# Side-chain edits at the interface of a nanobody and an ImmA/IrrE family metallo-endopeptidase

The starting design is a nanobody (VHH) of 120 residues, modelled against an ImmA/IrrE family metallo-endopeptidase from Alphaproteobacteria, possibly one domain of a larger protein. All structures and binding outcomes below come from computation, and none has been measured.

Target sequence: MLDTIPGRVRWDVAKAKADSLTCKFERPPIPVRAIAEGTGVDVVFADFGKHSNSVAGFCDFRGERLYVNRDDKPERQTFTIAHELGHWLLHKELFERSPDAYAVLPRHAVANNRSVLEKEANHFAAHLLVPSRLLRPVMRASTVSSLAEAFGVSYTMMSFRVANEER

Starting nanobody sequence: DVQLVESGGGLVQPGGSLRLSCAASGDIDSIILTGWYRQAPGKQRELVATILSGGQTNYADSVKGRFTISRDNAKNTVYLQMNSLRPEDTAVYYCNARKSGGSGGFVDYWGQGTLVTVSS

Predicted structure:
Amino acid sequence: MLDTIPGRVRWDVAKAKADSLTCKFERPPIPVRAIAEGTGVDVVFADFGKHSNSVAGFCDFRGERLYVNRDDKPERQTFTIAHELGHWLLHKELFERSPDAYAVLPRHAVANNRSVLEKEANHFAAHLLVPSRLLRPVMRASTVSSLAEAFGVSYTMMSFRVANEER
Amino acid sequence: DVQLVESGGGLVQPGGSLRLSCAASGDIDSIILTGWYRQAPGKQRELVATILSGGQTNYADSVKGRFTISRDNAKNTVYLQMNSLRPEDTAVYYCNARKSGGSGGFVDYWGQGTLVTVSS
């Protein structure tokens, strides 16, 4: 059905989309803002005022913009851009079929369905910022801290990526 | 639980001005973005202008220098001042508010729209 949220997380779809965007880059860090803008969406570093401590960012499908909290640290901003780009690329079609229902549907949908879309965006972001192709050759010769610095991501993100690559 | 009521549309000659108003009521404290969108016949709805909760504004290139978005917090109203109107500005103008629902969750609210016709 055109309006249905996926029943399960599409891990392979998220990873494949991320890999397709990074295949030409030979070294970290991944230029996430340039990649995002190359897909037809603008990145706005936003002043959220009194909400600055609670809102990291969001994807505005109609406005074709990704909003990123300008007060966040650079690695947090980088993750937010990648995460919202995941929504732009993986979930735009769902929004276009039900544009008024998207905001209401995610809020009124079972928490399970929102978890699916968020997990897809997170998985996309992790593989976009830390592609397996760039990580695997160096991960056994490097510390998690040095890898996190090289890729411009948090220690926690890099820890998850290294663990996932070790299987 | 947020209601948006637009007003101020009408018929105006090229070069003229209009001010649209979007009055917000209900649970408005969590609104992080308010904006104006427009939809001309046969076209998709497009962004015109936005104002973030921190006051930062953004405009479509086609309206920069002619339109100004502003907010009166005492009245919970967002305005769109439209100057130097052109026939291509003819559209139904919609007010939108985005409310934060928590981490990763947002809710959009839309008004019913107000028609602006720019014609000689």
């Amino acid at each position: 059905m055109l309006d249905t949220i996926p029943g399960r997380v599409r891990w392979d779809v998220a990873k494949a989309k991320a890999d397709s965007l990074t295949c030409k880059f030979e070294r970290p860090p991944i230029p996430v803002r340039a990649i995002a803008e190359g897909t037809g969406v603008d990145v706005v570093f936003a002043d959220f005022g009194k909400h600055s401590n609670s809102v990291a960012g969001f994807c505005d499908f109609r406005g074709e913009r990704l909003y990123v909290n300008r007060d966040d640290k650079p690695e947090r901003q980088t993750f937010t851009i990648a995460h919202e780009l995941g929504h732009w690329l993986l979930h735009k079609e769902l929004f276009e079929r039900s544009p008024d229902a998207y905001a209401v549907l995610p809020r009124h949908a079972v928490a399970n369905n929102r978890s699916v879309l968020e997990k897809e965006a997170n998985h996309f972001a992790a593989h976009l910022l830390v592609p397996s192709r760039l990580l695997r050759p160096v991960m056994r010769a490097s510390t998690v801290s040095s890898l996190a610095e090289a890729f411009g991501v948090s220690y926690t993100m890099m820890s998850f990526r290294v663990a996932n690559e070790e299987r | 639980d947020v209601q948006l009521v637009e007003s101020g549309g009408g018929l105006v000659q090229p070069g003229g001005s209009l001010r649209l108003s979007c009055a917000a009521s209900g649970d408005i404290d969590s609104i992080i973005l308010t904006g104006w969108y427009r939809q001309a016949p046969g076209k998709q709805r497009e962004l015109v202008a936005t104002i973030l909760s921190g006051g930062q504004t953004n405009y479509a290139d086609s309206v920069k220098g002619r339109f100004t978005i502003s907010r009166d917090n005492a009245k919970n109203t967002v305005y769109l001042q439209m100057n130097s109107l052109r026939p291509e500005d003819t559209a139904v103008y919609y007010c939108n508010a985005r409310k934060s629902g928590g981490s990763g969750g947002f809710v959009d609210y839309w008004g019913q729209g107000t028609l602006v016709t720019v014609s000689s």

Numbering runs sequentially along each chain and follows no antibody scheme. Residues belong to the nanobody unless marked as the target's.

Ile32 and Leu33 of CDR1, with Arg98 and Phe106 of CDR3, gather around target Phe58, a strand residue. In CDR2, Leu52 rests on target Ala46, Phe48 and Tyr67, while Gly54 and Gln56 hydrogen-bond to the backbone at target Asp47. The framework also takes part: Tyr37 hydrogen-bonds to target Asp60 and, with Trp110, lies against target Arg62. Each variant is built on the current lead, initially this design.

## 1. Positions 105 and 106

With glutamine in place of Gly105 and tyrosine in place of Phe106, predicted binding is about the same. Tyr106 stays on target Phe58 and hydrogen-bonds to the backbone of target Cys59, but leaves target Val55. Gln105 finds no lasting partner. The new bond may simply offset the lost packing, and neither edit is kept.

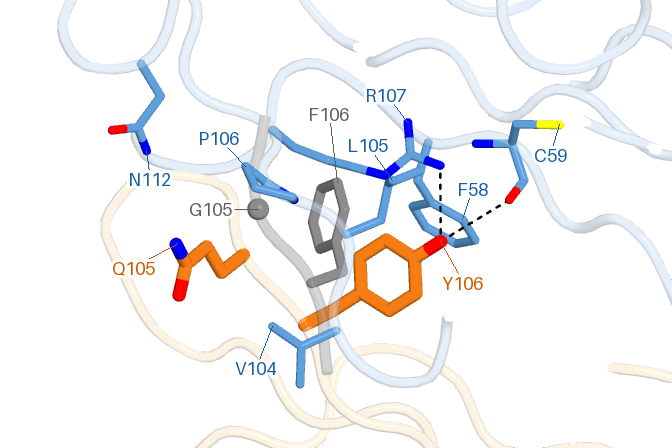
Tyrosine in place of Phe106 and glutamine in place of Gly105 are shown near target Phe58 and Cys59, with old side chains gray, new ones orange and target residues blue. Dashes in these pictures mark polar contacts in a single prediction; the discussion ignores those that don't recur across predictions.

## 2. Positions 32, 53 and 105

A variant with valine in place of Ile32 and alanine in place of both Ser53 and Gly105 is set against the current lead, and its predicted binding is superior. Val32 retains target His51 and Phe58 but no longer reaches target Val55. Ala53 gives up a hydrogen bond to the backbone of target Phe48, and Ala105 only grazes the target. These contacts do not explain the gain. All three edits are carried forward.

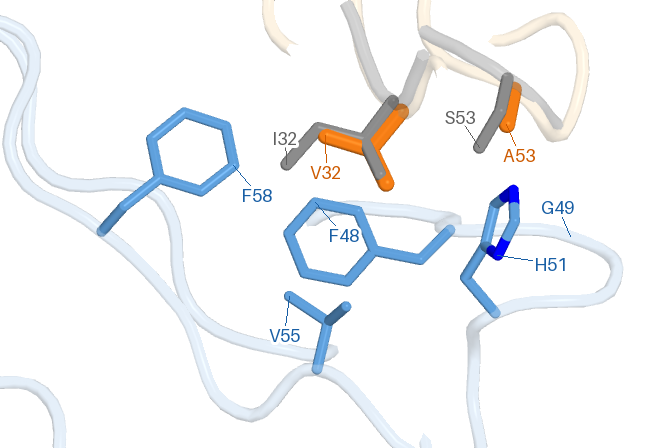
Valine in place of Ile32 and alanine in place of Ser53 are shown with target Phe48, His51, Val55 and Phe58.

## 3. Positions 32 and 59

Engineered into the current lead, tyrosine in place of Val32 and arginine in place of Tyr59 loosen predicted binding. Tyr32 adds contacts with target Phe48 and Val55, but position 59 in CDR2 loses its backbone hydrogen bond to target Arg65. Leu33, Arg98 and Phe106 each lose a contact too. Crowding by the ring or repulsion between the arginines could be responsible.

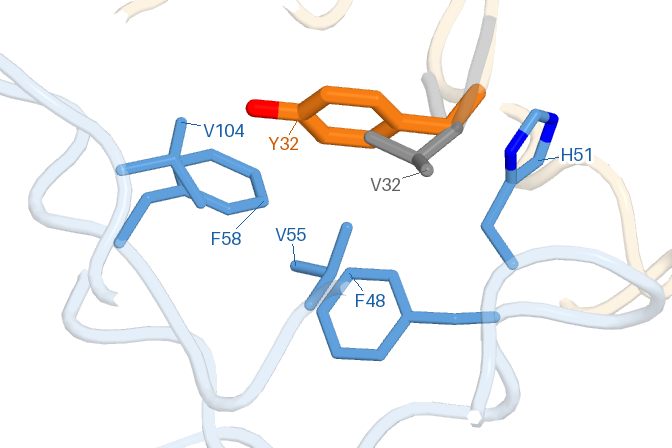
Tyrosine in place of Val32 is shown with target Phe48, His51, Val55 and Phe58.

## 4. Position 106

Against the target, the form with leucine in place of Phe106 is predicted to perform far worse than the current lead. Leucine still meets target Phe58 but loses target Val55, and Thr50 loses its hydrogen bond to target Tyr67. Tyrosine also left Val55 in variant 1 without an overall penalty, so the aromatic ring probably matters more than that one contact.

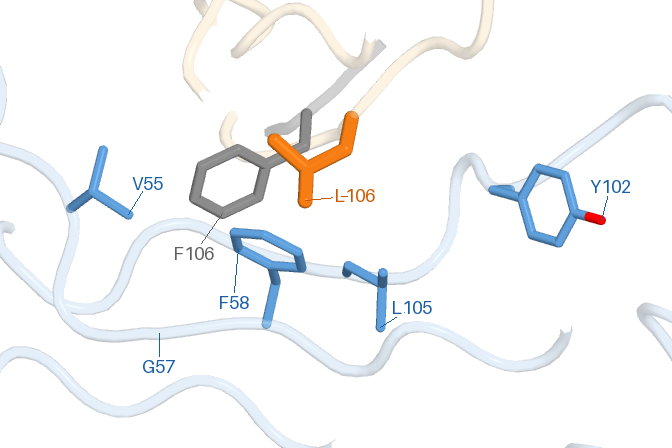
Leucine in place of Phe106 is shown with target Val55, Phe58 and Tyr102.

## 5. Positions 29, 54 and 98

With phenylalanine in place of Asp29, alanine in place of Gly54 and isoleucine in place of Arg98, the nanobody is expected to bind worse. Each edit removes a polar link: the salt bridge from CDR1 Asp29 to target Lys50, the backbone pairing of Gly54 with target Asp47, and the hydrogen bond from Arg98 to the backbone of target Cys59. Thr50 and Tyr59 also lose hydrogen bonds. Nonpolar contact apparently fails to compensate.

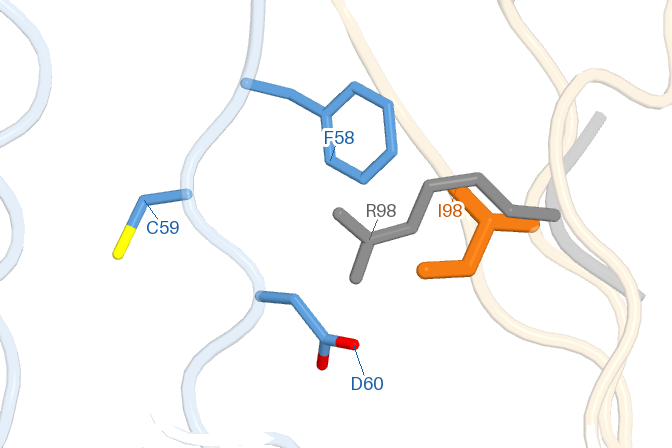
Isoleucine in place of Arg98 is shown with target Phe58, Cys59 and Asp60.

## 6. Positions 33 and 98

Asparagine in place of Leu33 and isoleucine in place of Arg98 give predicted binding far inferior to the current lead's. No reliable binding geometry emerges. In the lead, both residues lie against target Phe58, and Leu33 also touches target Tyr67. Ile98 still allowed a defined complex in variant 5, hinting that polar asparagine suits this aromatic surface poorly, though it is not tested alone.

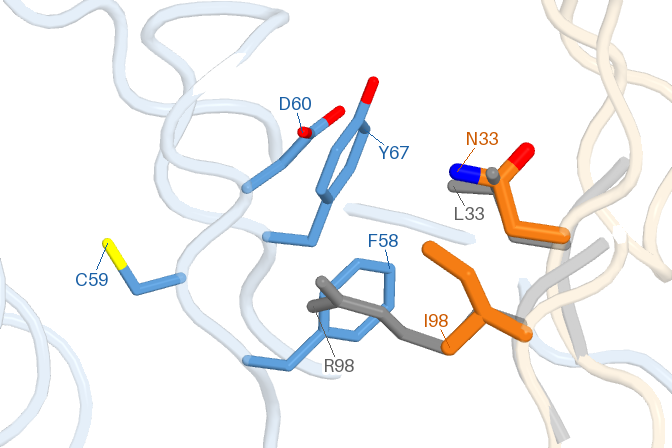
Asparagine in place of Leu33 and isoleucine in place of Arg98 are shown with target Phe58, Cys59 and Tyr67.

## 7. Position 32

Introduced into the current lead, leucine in place of Val32 weakens predicted binding. Leucine adds target Val55 to valine's contacts, but Leu52 comes off target Phe48, and Thr50 and Tyr59 lose their hydrogen bonds to target Tyr67 and Arg65. The extra bulk in CDR1 may disturb the seating of CDR2.

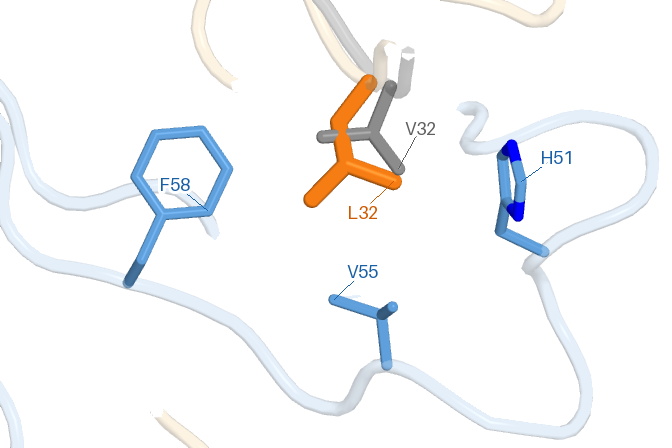
Leucine in place of Val32 is shown with target His51, Val55 and Phe58.

## 8. Positions 52 and 105

The form with tyrosine in place of Leu52 and tryptophan in place of Ala105 is predicted to perform on a par with the current lead. Tyr52 keeps target Ala46 and Tyr67 but loses Phe48. Trp105 reaches a new patch, including target His87, Tyr102 and Leu117, and hydrogen-bonds to target Glu118. The nanobody shifts, however, separating Leu33 from target Phe58 and Tyr37 from target Asp60 and Arg62. Gains and losses appear to cancel, and neither edit is kept.

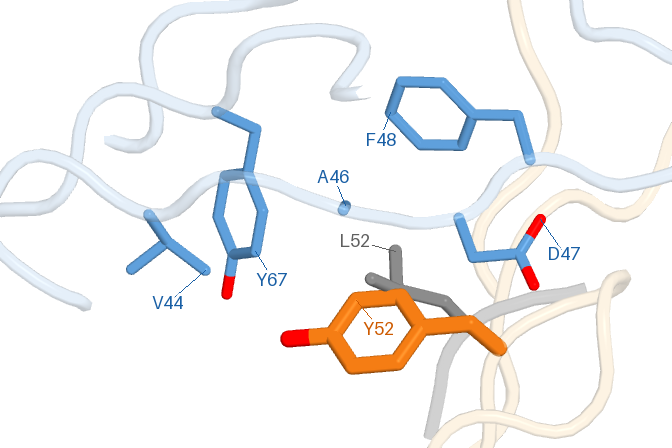
Tyrosine in place of Leu52 is shown with target Ala46, Phe48 and Tyr67.

## 9. Position 52

With phenylalanine in place of Leu52, the nanobody is predicted to bind better. The ring keeps target Ala46 and Tyr67 and, in this model, exchanges target Phe48 for Val44. Asn58 gains a hydrogen bond to target Arg65, while Thr50 loses its own to target Tyr67. A broad, nonpolar ring plausibly covers these strand residues more fully than leucine does. Phe52 is carried forward.

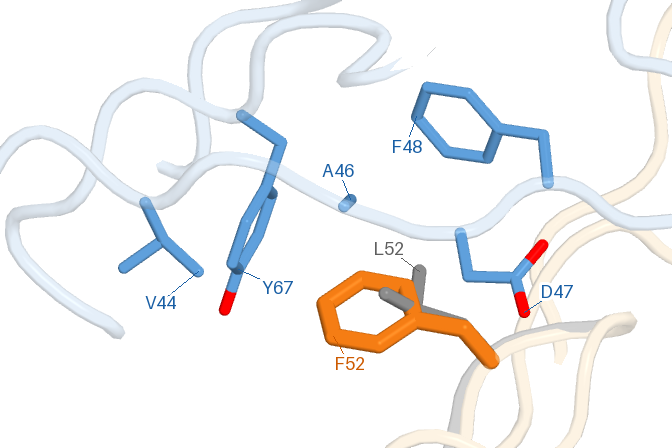
Phenylalanine in place of Leu52 is shown with target Val44, Ala46, Phe48 and Tyr67.

## 10. Position 56

Set against the current lead, the variant with serine in place of Gln56 shows superior predicted binding. Serine keeps the hydrogen bond to the backbone of target Asp47, while giving up glutamine's packing and its bond to target Phe45. Elsewhere, Phe106 gains target Tyr102, and an unfavorable approach of framework Arg45 to target Arg62 disappears. A shorter side chain may make the essential bond while letting the nanobody settle. Ser56 is retained.

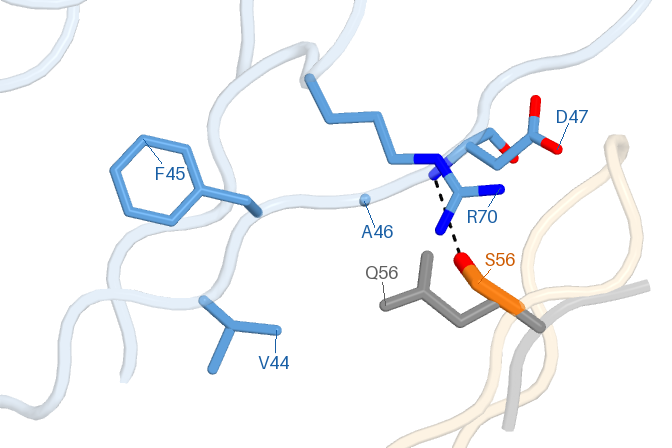
Serine in place of Gln56 is shown with target Phe45, Ala46 and Asp47.

## 11. Positions 54, 98 and 106

Engineered into the current lead, valine in place of Gly54, threonine in place of Arg98 and aspartate in place of Phe106 greatly loosen predicted binding. The nanobody has no dependable placement, so any explanation rests on the lead's contacts. Two large side chains on target Phe58 become small and polar, one of them charged, and a branched residue may obstruct the backbone pairing with target Asp47.

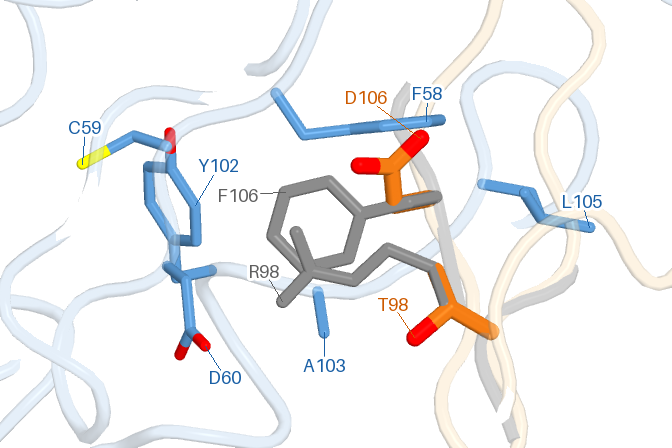
Aspartate in place of Phe106 and threonine in place of Arg98 are laid onto the earlier design's pose, near target Phe58, Cys59 and Tyr102.

## 12. Positions 58 and 104

The form with serine in place of Asn58 and phenylalanine in place of Gly104 is expected to perform far worse than the current lead. Ser58 hydrogen-bonds to target Arg65 but leaves target Val44. In CDR3, Phe104 reaches target His83, while Ser56 loses its bond to target Asp47. The new ring may pull the nanobody away from its CDR2 contacts, although the edits cannot be separated.

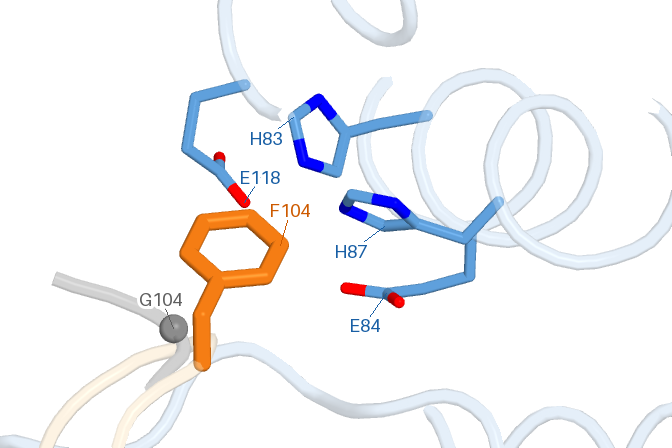
Phenylalanine in place of Gly104 is shown with target His83, Glu84, His87 and Glu118.

## 13. Positions 52 and 106

With tyrosine in place of Phe52 and serine in place of Phe106, predicted binding is far worse, and the complex cannot be modelled with confidence. In the lead, Phe52 covers target Val44, Ala46, Phe48 and Tyr67, and Phe106 covers target Phe58, Tyr102 and Ala103. Tyr52 was accommodated in variant 8, whereas leucine alone at 106 was costly, so the missing ring at 106 is the likelier cause.

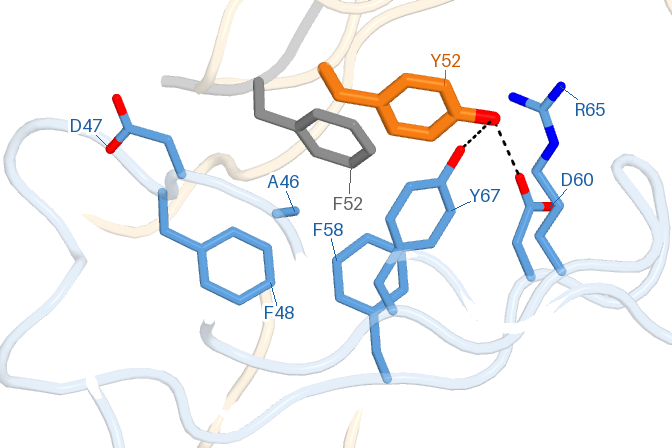
Tyrosine in place of Phe52 is shown with target Ala46, Phe48 and Tyr67.

## 14. Position 32

Isoleucine in place of Val32 restores the starting residue, and predicted binding is inferior to the current lead's. Ile32 regains target Val55, but Leu33 moves from target Tyr67 to Phe58, and Arg98 loses its bond to target Cys59. One added carbon seems enough to unsettle its neighbors, suggesting that valine contributed to the gain in variant 2.

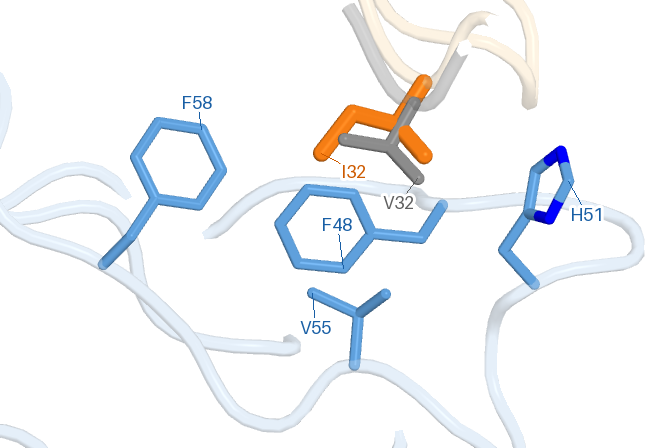
Isoleucine in place of Val32 is shown with target His51, Val55 and Phe58.

## 15. Positions 52, 54 and 56

Introduced together, tyrosine in place of Phe52, serine in place of Gly54 and aspartate in place of Ser56 sharply weaken predicted binding. No convincing bound arrangement is found. In the lead, Gly54 and Ser56 both hydrogen-bond to the backbone of target Asp47. Serine may hinder a conformation open to glycine, and aspartate would bring like charges together, but neither effect is isolated.

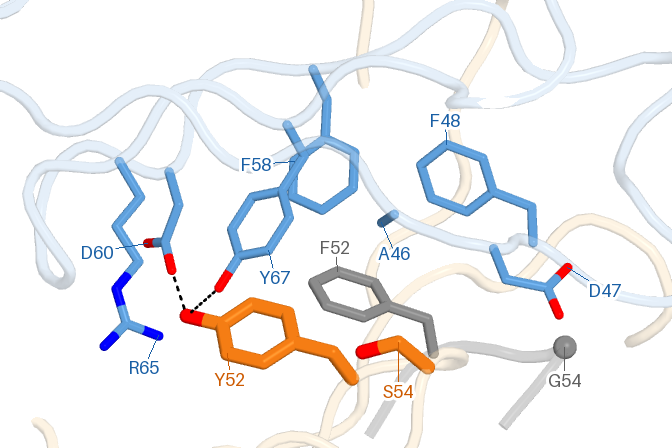
Tyrosine in place of Phe52 and serine in place of Gly54 are shown with target Ala46, Asp47, Phe48 and Tyr67.

## 16. Positions 58 and 100

The form with aspartate in place of Asn58 and leucine in place of Ser100 is predicted to perform better than the current lead. Asp58 stays on target Val44 and adds a salt bridge to target Arg65 and a hydrogen bond to target Tyr67. Leu100 in CDR3 only brushes target Ser54 and Val55. Nonpolar contacts also rearrange, with Leu33 replacing Val32 on target Phe58. Charge pairing is the likeliest source of the gain, though Leu100 may contribute. Both edits are kept.

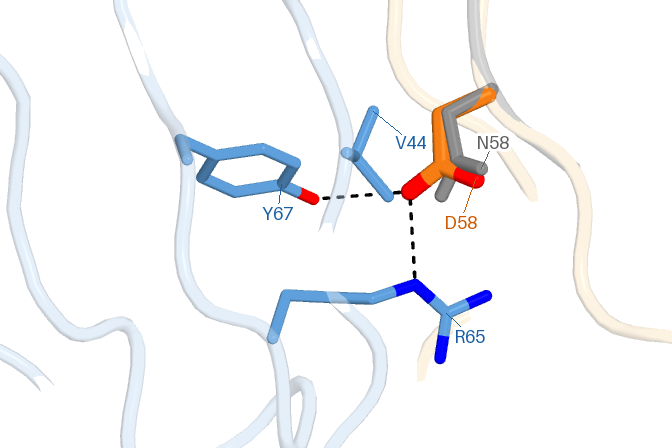
Aspartate in place of Asn58 is shown with target Val44, Arg65 and Tyr67.

## The resulting design

Variant 16 is the best overall, carrying Val32, Phe52, Ala53, Ser56, Asp58, Leu100 and Ala105. Its interface is modelled with confidence, and it is predicted to bind far better than the starting design.

Final nanobody sequence: DVQLVESGGGLVQPGGSLRLSCAASGDIDSIVLTGWYRQAPGKQRELVATIFAGGSTDYADSVKGRFTISRDNAKNTVYLQMNSLRPEDTAVYYCNARKLGGSGAFVDYWGQGTLVTVSS

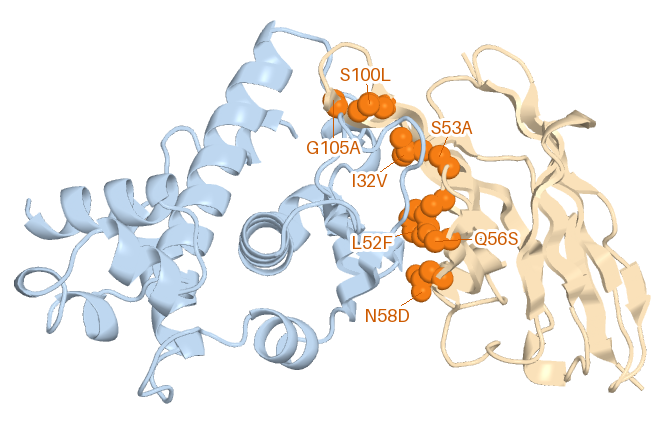
The whole final complex is shown with the target pale blue, the nanobody pale orange and side chains that differ from the start as orange spheres.

## What the predictions favor against this target

The predictions favor covering two hydrophobic patches. Target Phe58 takes an aromatic ring at position 106, supported by Leu33 and the long side chain of Arg98. Target Ala46, Phe48 and Tyr67 take phenylalanine at 52. Nearby, position 32 does best with compact valine against target His51.

Around these patches, the favored polar contacts are glycine at 54 and serine at 56 on the backbone of target Asp47, and aspartate at 58 facing target Arg65 and Tyr67. Asp29, Tyr37 and Tyr59 hydrogen-bond to target Lys50, Asp60 and Arg65 respectively, while Leu47 and Trp110 supply framework packing.

The clearest things to avoid are a nonaromatic residue at 106 and extra bulk at 32. Every variant replacing Leu33, Gly54 or Arg98 also loses predicted affinity, though always alongside other edits. Large rings at 104 or 105 reach new target surface, but those variants give up established contacts and bring no predicted gain.